# Mutating a minibinder against a PTS EIIA type-2 domain

This site poses a problem of mixed chemistry. On the target, a bacterial PTS EIIA type-2 domain-containing protein, hydrophobic side chains lie among charged ones, so a binder has to cover nonpolar surface without stranding a charge. The binder is a helical miniprotein of 65 residues. All structures and outcomes here are computed, and none has been tested by experiment.

Target: MFLSDYIAEDTIALELRGEDKKSIIEKMAQILTDAKKINNKDVFIEGIQKREEIESTAIGNGIAIPHTRGDFCDRIAVCLGRINKGVNFNALDGKPVYIIFMIAAPTTAQKEYLQLIAKVARFLRAENNRKRILMAGNKEEIIQVIKDFDAKFPGRESVKTKDGRVIHKEM

Starting binder: DDEDEFDEEDLQSDVRTLRILHREDPDYARAYFAEIFPDEPDYGRELLRRFLRELARAARRRRRR

In silico complex, binder last:
């Protein structure tokens, strides 16, 4: 799984502005709608809000990974947002969030969805990756940070055999 | 050896990642834990200890509400 397969310039926001968690979620959902990645913005927003009400997806270090599954998309979609001033995202450490990876997934894609959440968390775990995102002057620089990560951590490759079995190829 | 300390920010972030994955699928969280630290058993042990501690704290907080 390459993280760069889920991110494009039309799903990146370099400078999100919003007064609160709700407005940031709404703006990021609008970005996914405008990029034609989701087809029911209100249902997606409701799903994100319900998930966040259980426990914030802020994982520390100024990072959040809001996510939900539903019938608003046919394929997994990601919006990356940078909030230069930070936003209160109800983080357990009480600190603002500056980088958000918002994930929309179809109900049928649970394995891919979990793999993506885990991959995003690994990507953002590296301080250098976070710093490069925060210092990026354009969307192409953010995409390059992600591609550099994918080159170092390509993950397992799956090959479908002629009889339909899936095998894993080490990279 | 005896000065090998784990990065606290990485530990906390990994704990919170495990909480997210565990909420979605406990079996997947177990697989993720095993995949991440095959060559770092001491880090994996500390991560698991902290993860279980945070689960217990969260359960106690929910009971108080």
């Amino acid at each position: 799984m390459f993280l760069s397969d889920y991110i494009a310039e039309d799903t990146i926001a370099l400078e999100l502005r919003g007064e609160d968690k709700k407005s940031i979620i709404e703006k990021m959902a609008q970005i996914l709608t405008d990029a034609k990645k989701i087809n029911n913005k209100d249902v997606f927003i409701e799903g994100i809000q319900k998930r966040e009400e259980i426990e914030s997806t802020a994982i520390g270090n100024g990072i959040a990974i809001p996510h939900t599954r539903g019938d608003f998309c046919d394929r997994i979609a990601v919006c990356l947002g940078r909030i230069n001033k930070g936003v209160n995202f109800n983080a357990l450490d009480g600190k603002p969030v500056y980088i958000i990876f918002m994930i929309a997934a179809p109900t049928t894609a649970q394995k891919e969805y979990l793999q993506l959440i885990a991959k995003v968390a690994r990507f953002l775990r590296a301080e250098n990756n976070r710093k490069r995102i925060l210092m990026a002057g354009n969307k192409e620089e953010i995409i390059q940070v992600i591609k550099d990560f994918d080159a170092k951590f390509p993950g397992r490759e799956s090959v479908k055999t002629k009889d339909g079995r899936v095998i894993h190829k080490e990279m | 050896d005896d000065e090998d300390e784990f990065d606290e920010e990485d530990l906390q972030s990994d704990v919170r990642t495990l909480r997210i994955l565990h909420r979605e699928d406990p079996d997947y969280a177990r697989a993720y834990f095993a995949e991440i630290f095959p060559d770092e058993p001491d880090y994996g042990r500390e991560l698991l200890r902290r993860f279980l501690r945070e689960l217990a704290r969260a359960a106690r907080r929910r009971r108080r509400r």

At the start, the binder's first helix runs past target E55, I59 and H67, and its first two helices meet a target helix bearing L114, I117, A118, A121, R122 and R125.

## I20V/L21F

I20V/L21F may render the binder more potent than the starting design. In a shifted pose, V20 meets target E55 instead of T57, while F21 keeps target I117, leaves A118 and reaches T57 and H67. Binder R23 escapes the like charge of target R51 and pairs with E55. The smaller valine may make room for the ring, though neither mutation is tested alone. Both are carried forward.

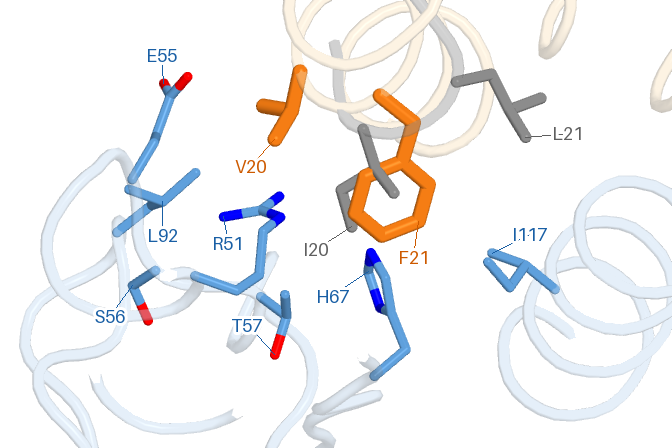
L21F and I20V near target E55, T57, H67 and I117, with old side chains gray, new ones orange and target residues blue. Dashes in these pictures mark polar contacts in a single prediction; a bond that most other predictions lack is treated as absent in the text.

## V20F/I36D

The binder with V20F/I36D should bind far less avidly than the best design so far. V20 lay against target E55 and I36 against R122, but the mutant cannot be placed reliably. Phenylalanine may be too bulky, or aspartate a poor substitute for a nonpolar helix residue. Both are dropped.

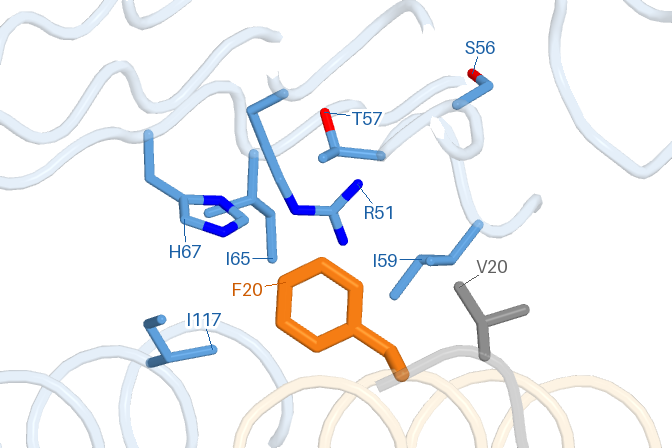
V20F among target R51, T57, I59 and H67.

## D27F/E40L

With D27F/E40L in place, the binder is predicted to underperform the best design so far by a wide margin. Position 27 only grazes the target either way. E40 formed a salt bridge with target R122 and touched F153, whereas L40 just brushes R125. The lost charge pair is the likelier cause, and neither mutation stays.

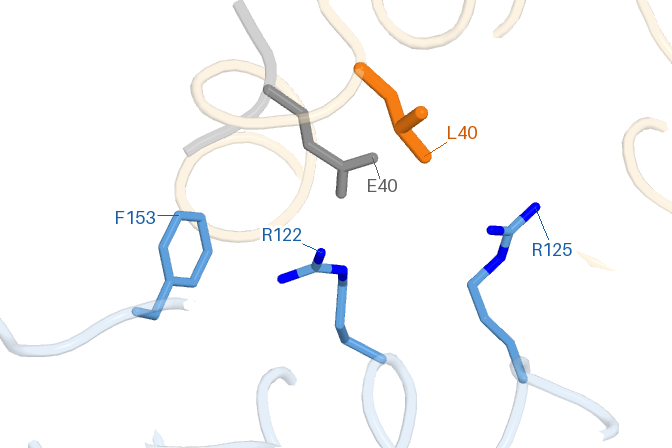
E40L beside target R122, R125 and F153.

## P38S/D39I

Here P38S/D39I sharply lowers predicted binding. S38 gives up proline's contact with target G155. I39 rests against target R122, F153 and H168, but cannot reproduce aspartate's salt bridge to R122 or its hydrogen bond to the G155 backbone. The pose shifts, and the added nonpolar contact apparently does not compensate. The pair is discarded.

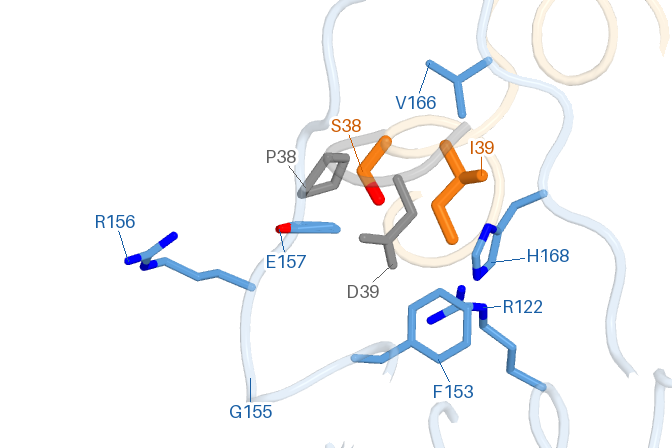
D39I and P38S near target R122, F153, G155 and H168.

## V20P/R30M

Predicted affinity for the V20P/R30M mutant goes down. Position 30 has no lasting target contact before or after. V20 sat against target E55, while P20 only skims R51 and E55 in a different pose. Proline lacks the amide hydrogen a helix needs and may distort the first helix. Neither mutation is kept.

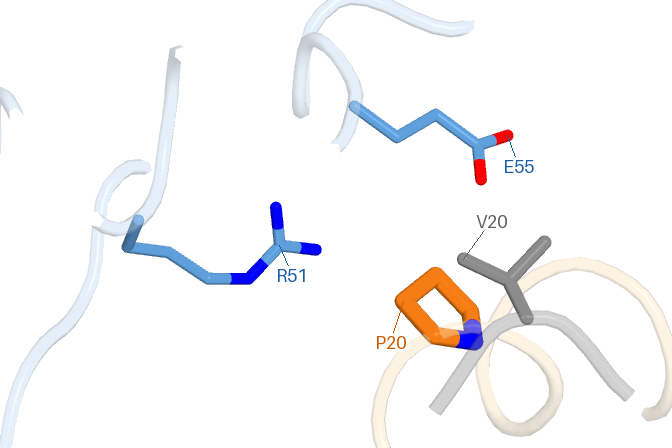
V20P near target R51 and E55, with the old binder laid onto the new pose.

## E24G/Y28I

E24G/Y28I may render the binder far less potent, and no dependable complex emerges. E24 had a salt bridge to target R51 and a hydrogen bond to H67, while Y28 covered target I117 and A118. Glycine can make neither side-chain bond, and both new residues are less suited to a helix than glutamate. The pair is set aside.

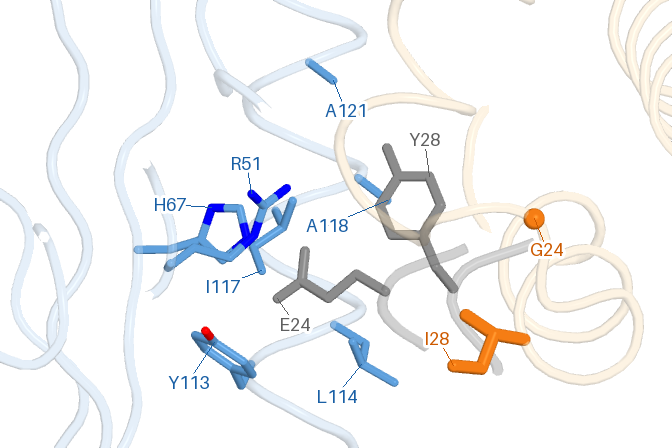
Y28I and E24G near target R51, H67, I117 and A118, with the mutant laid onto the earlier pose.

## S13Q/F21M

The S13Q/F21M mutant should bind much less avidly than the best design so far. S13 was marginal at the interface, whereas Q13 touches target I59 and hydrogen-bonds to N61. M21, however, trades the ring's contacts with target T57, H67 and I117 for A118, and the pose moves. A flexible chain may fill this space less well than a ring. Both mutations are dropped.

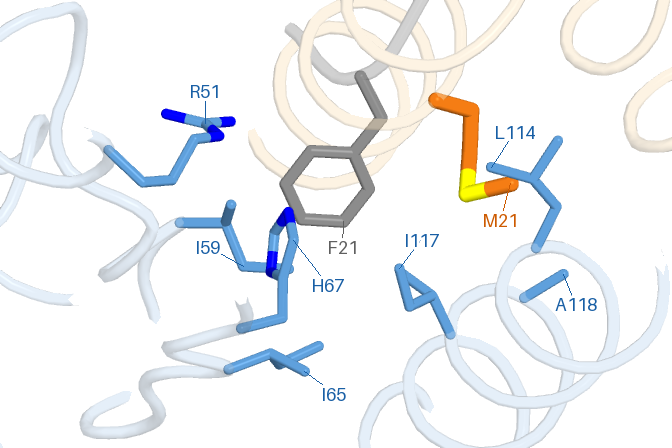
F21M among target H67, L114, I117 and A118.

## D14Y/E35D

With D14Y/E35D in place, the binder falls far behind in the prediction and has no trustworthy placement. D14 paired with target R125, while E35 paired with K119 and hydrogen-bonded to Q115. Tyrosine removes one charge and aspartate shortens the reach of the other, so either could be responsible. Neither is retained.

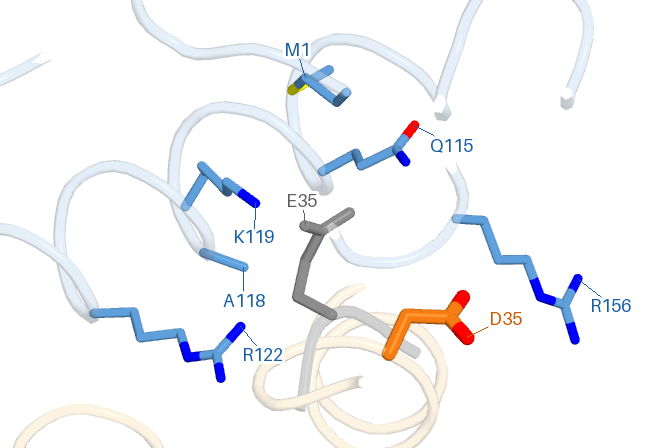
E35D near target Q115, K119 and R122, with the mutant laid onto the earlier pose.

## D39S/E54A

Here D39S/E54A raises predicted binding. S39 replaces the salt bridge to target R122 with a hydrogen bond, keeps F153 and releases G155. Position 54, in the third helix, stays clear of the target. As the pose shifts, binder F21 leaves target T57 and H67 for A121, and Y28 gains target Y113 and L114. Better seating on this hydrophobic helix may explain the gain. Both mutations are carried forward.

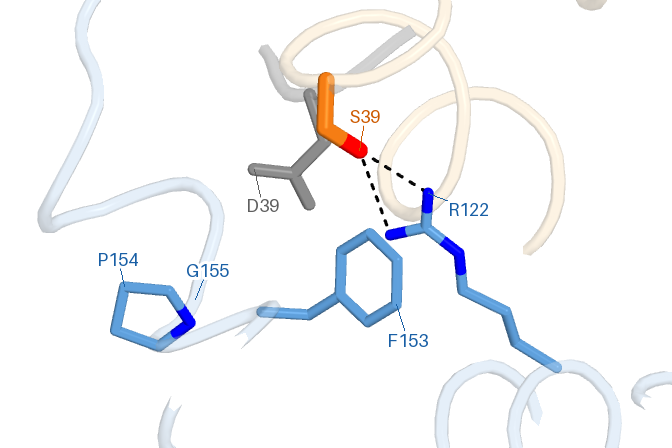
D39S beside target R122, F153 and G155.

## D10E/D14E

Predicted affinity for the D10E/D14E mutant goes down steeply. E10 turns a glancing contact with target R125 into a salt bridge, and E14 keeps the bridge D14 had. Elsewhere, binder S13 loses its hydrogen bond to target N61, and F21 moves off A121. These contacts do not clearly explain so large a fall. Both aspartates remain.

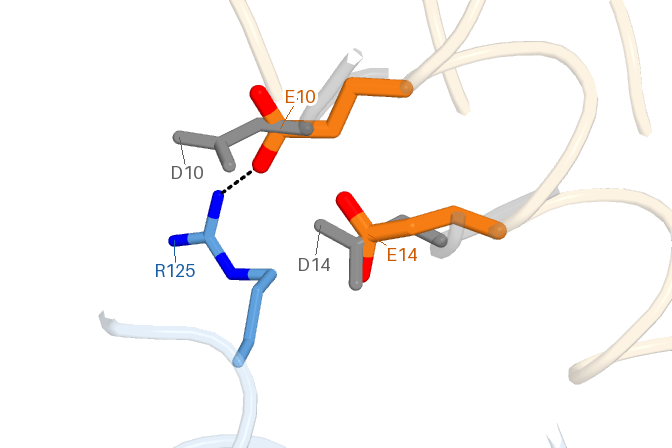
D14E and D10E around target R125.

## E35D/I36Q

E35D/I36Q may render the binder much less potent. E35 lay along target A118 and formed salt bridges with K119 and R122, but D35 holds no lasting contact in the shifted pose. Position 36 only brushes target R122 either way. This second setback with D35 suggests that length matters along with charge. The pair is discarded.

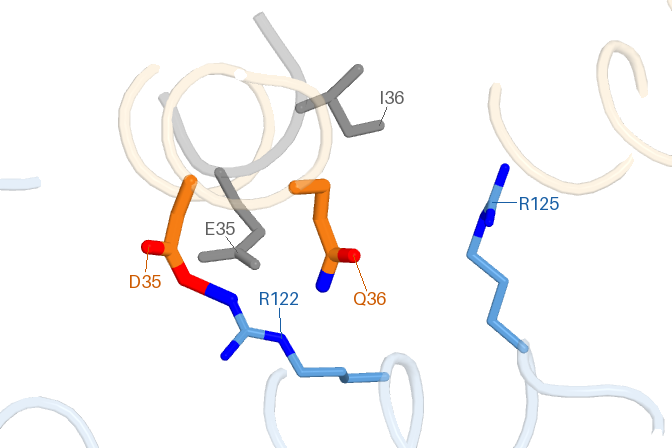
E35D and I36Q near target R122 and R125, with the old binder laid onto the new pose.

## Y32F/E35K

The binder with Y32F/E35K should bind far less avidly, and its position on the target becomes uncertain. Y32 lay over target A118, A121 and R122, and phenylalanine removes its hydroxyl. Lysine puts a positive charge where E35 paired with target K119 and R122, making repulsion plausible. Neither mutation stays.

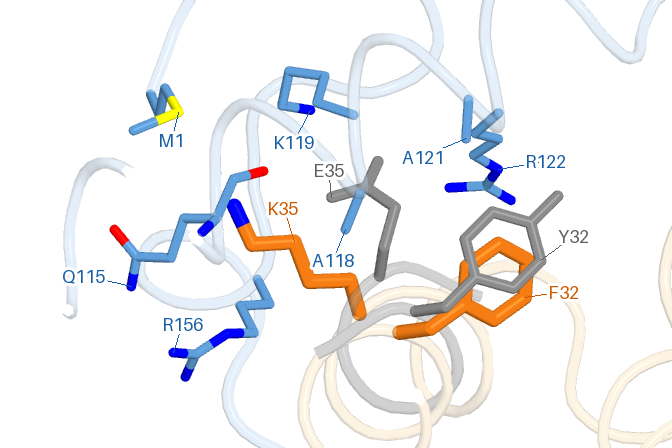
E35K and Y32F near target A118, K119, A121 and R122, with the mutant laid onto the earlier pose.

## S13L/Y32D

With S13L/Y32D in place, the binder is expected to do far worse than the best design so far. L13 exchanges a hydrogen bond to target N61 for contact with I59, G60 and R125. D32 loses the tyrosine's hold on target A118, A121 and R122, and the pose shifts. A short carboxylate is probably poor cover for alanines. Both are dropped.

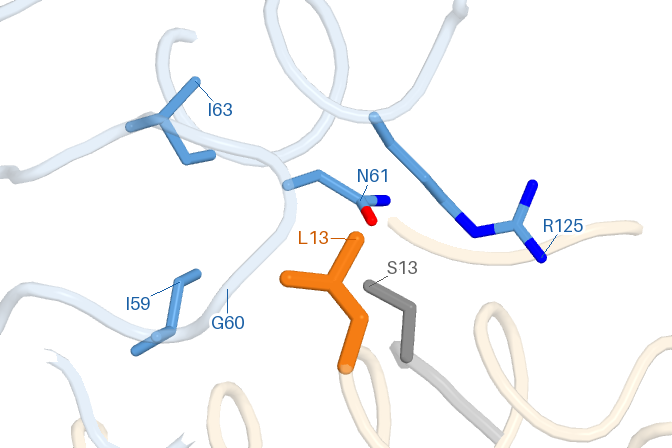
S13L among target I59, G60, N61 and R125.

## E35M/L52Y

Here E35M/L52Y greatly lowers predicted binding, leaving no reliable pose. Methionine has roughly glutamate's length but cannot form its salt bridges with target K119 and R122. L52 had no stable target contact, though tyrosine there could disturb the binder's fold. The pair is set aside.

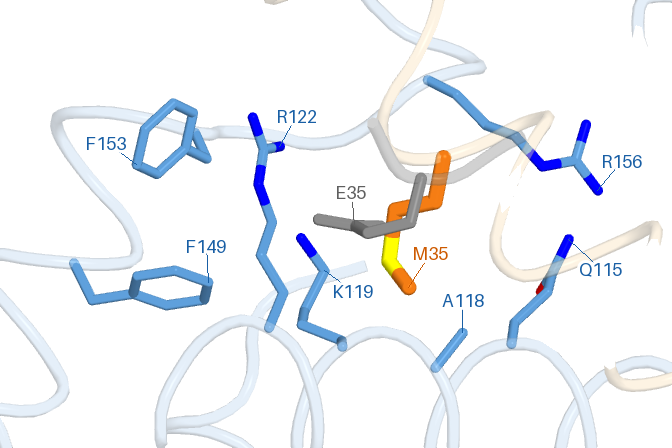
E35M near target A118, K119 and R122, with the mutant laid onto the earlier pose.

## A31L/Y32F

Predicted affinity for the A31L/Y32F mutant drops a long way. L31 adds target Q115 to alanine's contact with L114, but F32 keeps only A118, losing A121 and R122. Binder F21 also leaves target A121 as the pose shifts. Either the added bulk or the missing hydroxyl could unseat the second helix. Neither mutation is kept.

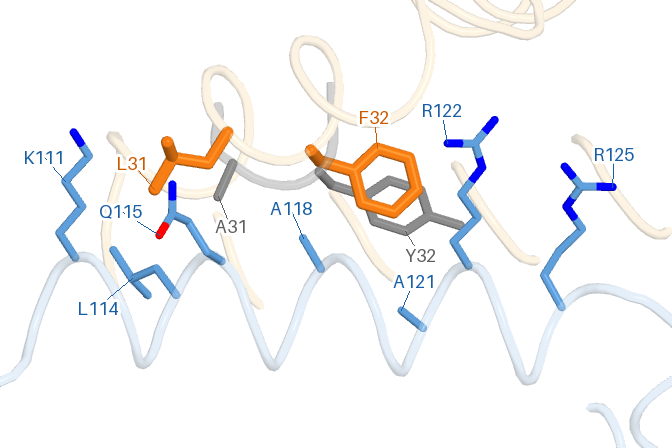
Y32F and A31L along target L114, Q115, A118, A121 and R122.

## R23K/A29V

R23K/A29V may render the binder far less potent. R23 formed a salt bridge with target E55, which K23 scarcely reaches, and binder E35 loses its bridge to target R122. Position 29 stays off the interface. Arginine's longer reach may matter, or valine may strain the helix. Both are dropped.

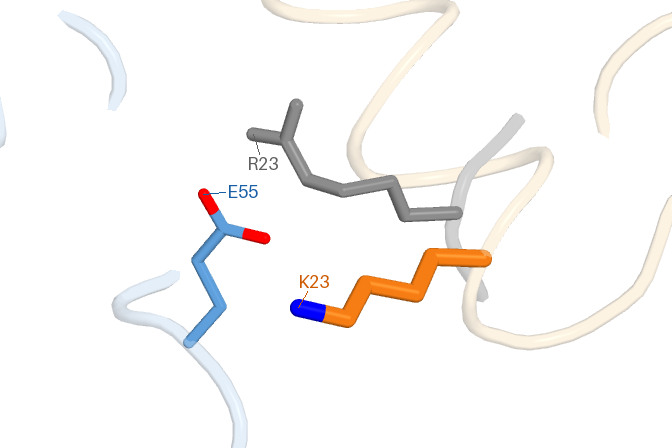
R23K beside target E55.

## S13Q/Y28L

The binder with S13Q/Y28L should bind more avidly than the best design so far. S13 hydrogen-bonded to target N61, while Q13 bonds to the I59 backbone and lies along G60 and N61. L28 releases target Y113 but keeps L114 and I117, a natural match for leucine. Binder D25 gains a hydrogen bond to target Q110. Q13's presence here suggests that F21M drove the earlier loss, although the background differs. Both mutations are carried forward.

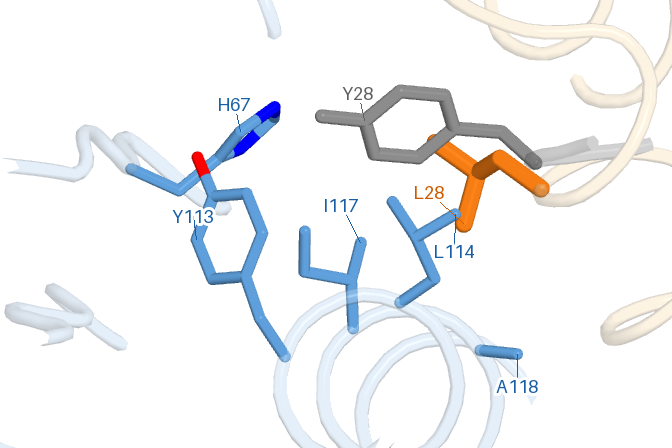
Y28L near target Y113, L114 and I117.

## E24W/E35W

With E24W/E35W in place, the binder is predicted to underperform the best design so far. W24 spreads over target R51, T57, I59 and H67 and hydrogen-bonds to E55, but loses the R51 salt bridge and H67 hydrogen bond. W35 still covers target A118, K119 and R122 and bonds to the Q115 backbone, but forfeits the K119 bridge. Broader contact seems not to repay the lost charge pairs. Neither is retained.

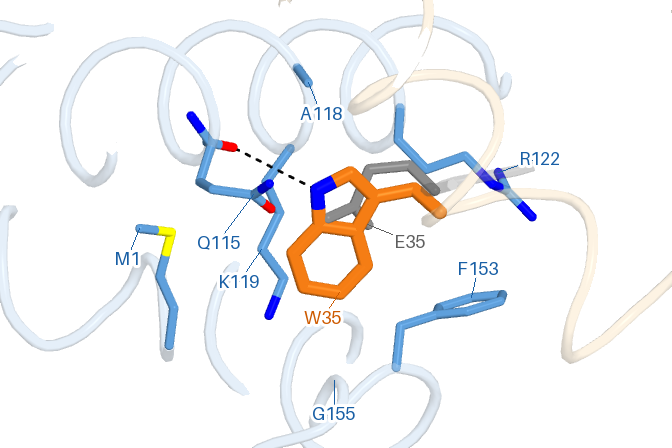
E35W near target Q115, A118, K119 and R122.

## What this target wants

The best design overall carries S13Q/I20V/L21F/Y28L/D39S/E54A. It is predicted to bind far better than the start, with a confidently modelled interface.

Final binder: DDEDEFDEEDLQQDVRTLRVFHREDPDLARAYFAEIFPSEPDYGRELLRRFLRALARAARRRRRR

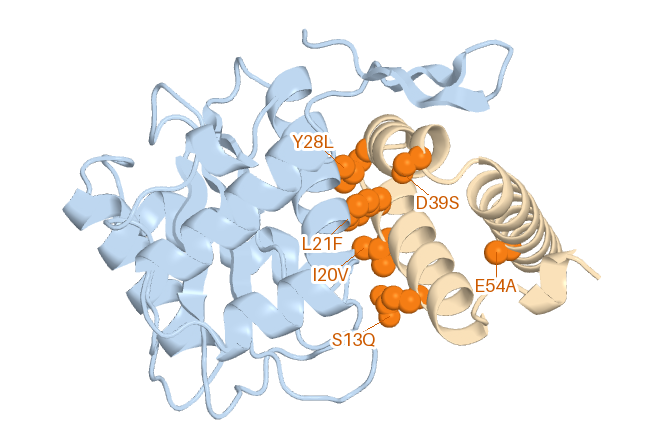
The final complex, with the target pale blue, the binder pale orange and side chains that differ from the start as orange spheres.

Because mutations came in pairs, preferences at single positions are inferences. The predictions favor a hydrophobic center, with binder F21 on target I117 and A121, L28 on L114 and I117, and Y32 on A121. At the target's I59 loop, they favor a compact V20 and a Q13 that bonds to the backbone, as binder R16 also does.

Around that center, they favor complementary charges of the right length: binder D14 with target R125, R23 with E55, E24 with R51 and H67, E35 with K119, and E40 with R122 and R125. Every replacement of E35 belongs to a mutant predicted to be weaker. Position 39 does well with a small polar serine despite losing a salt bridge.

The predictions argue against shortening, neutralizing or reversing the other paired charges, putting proline or a large ring at binder position 20, or replacing F21 or Y32. They also show that an extra salt bridge or a larger side chain can accompany weaker modelled binding, so each gain needs weighing against the contacts lost elsewhere.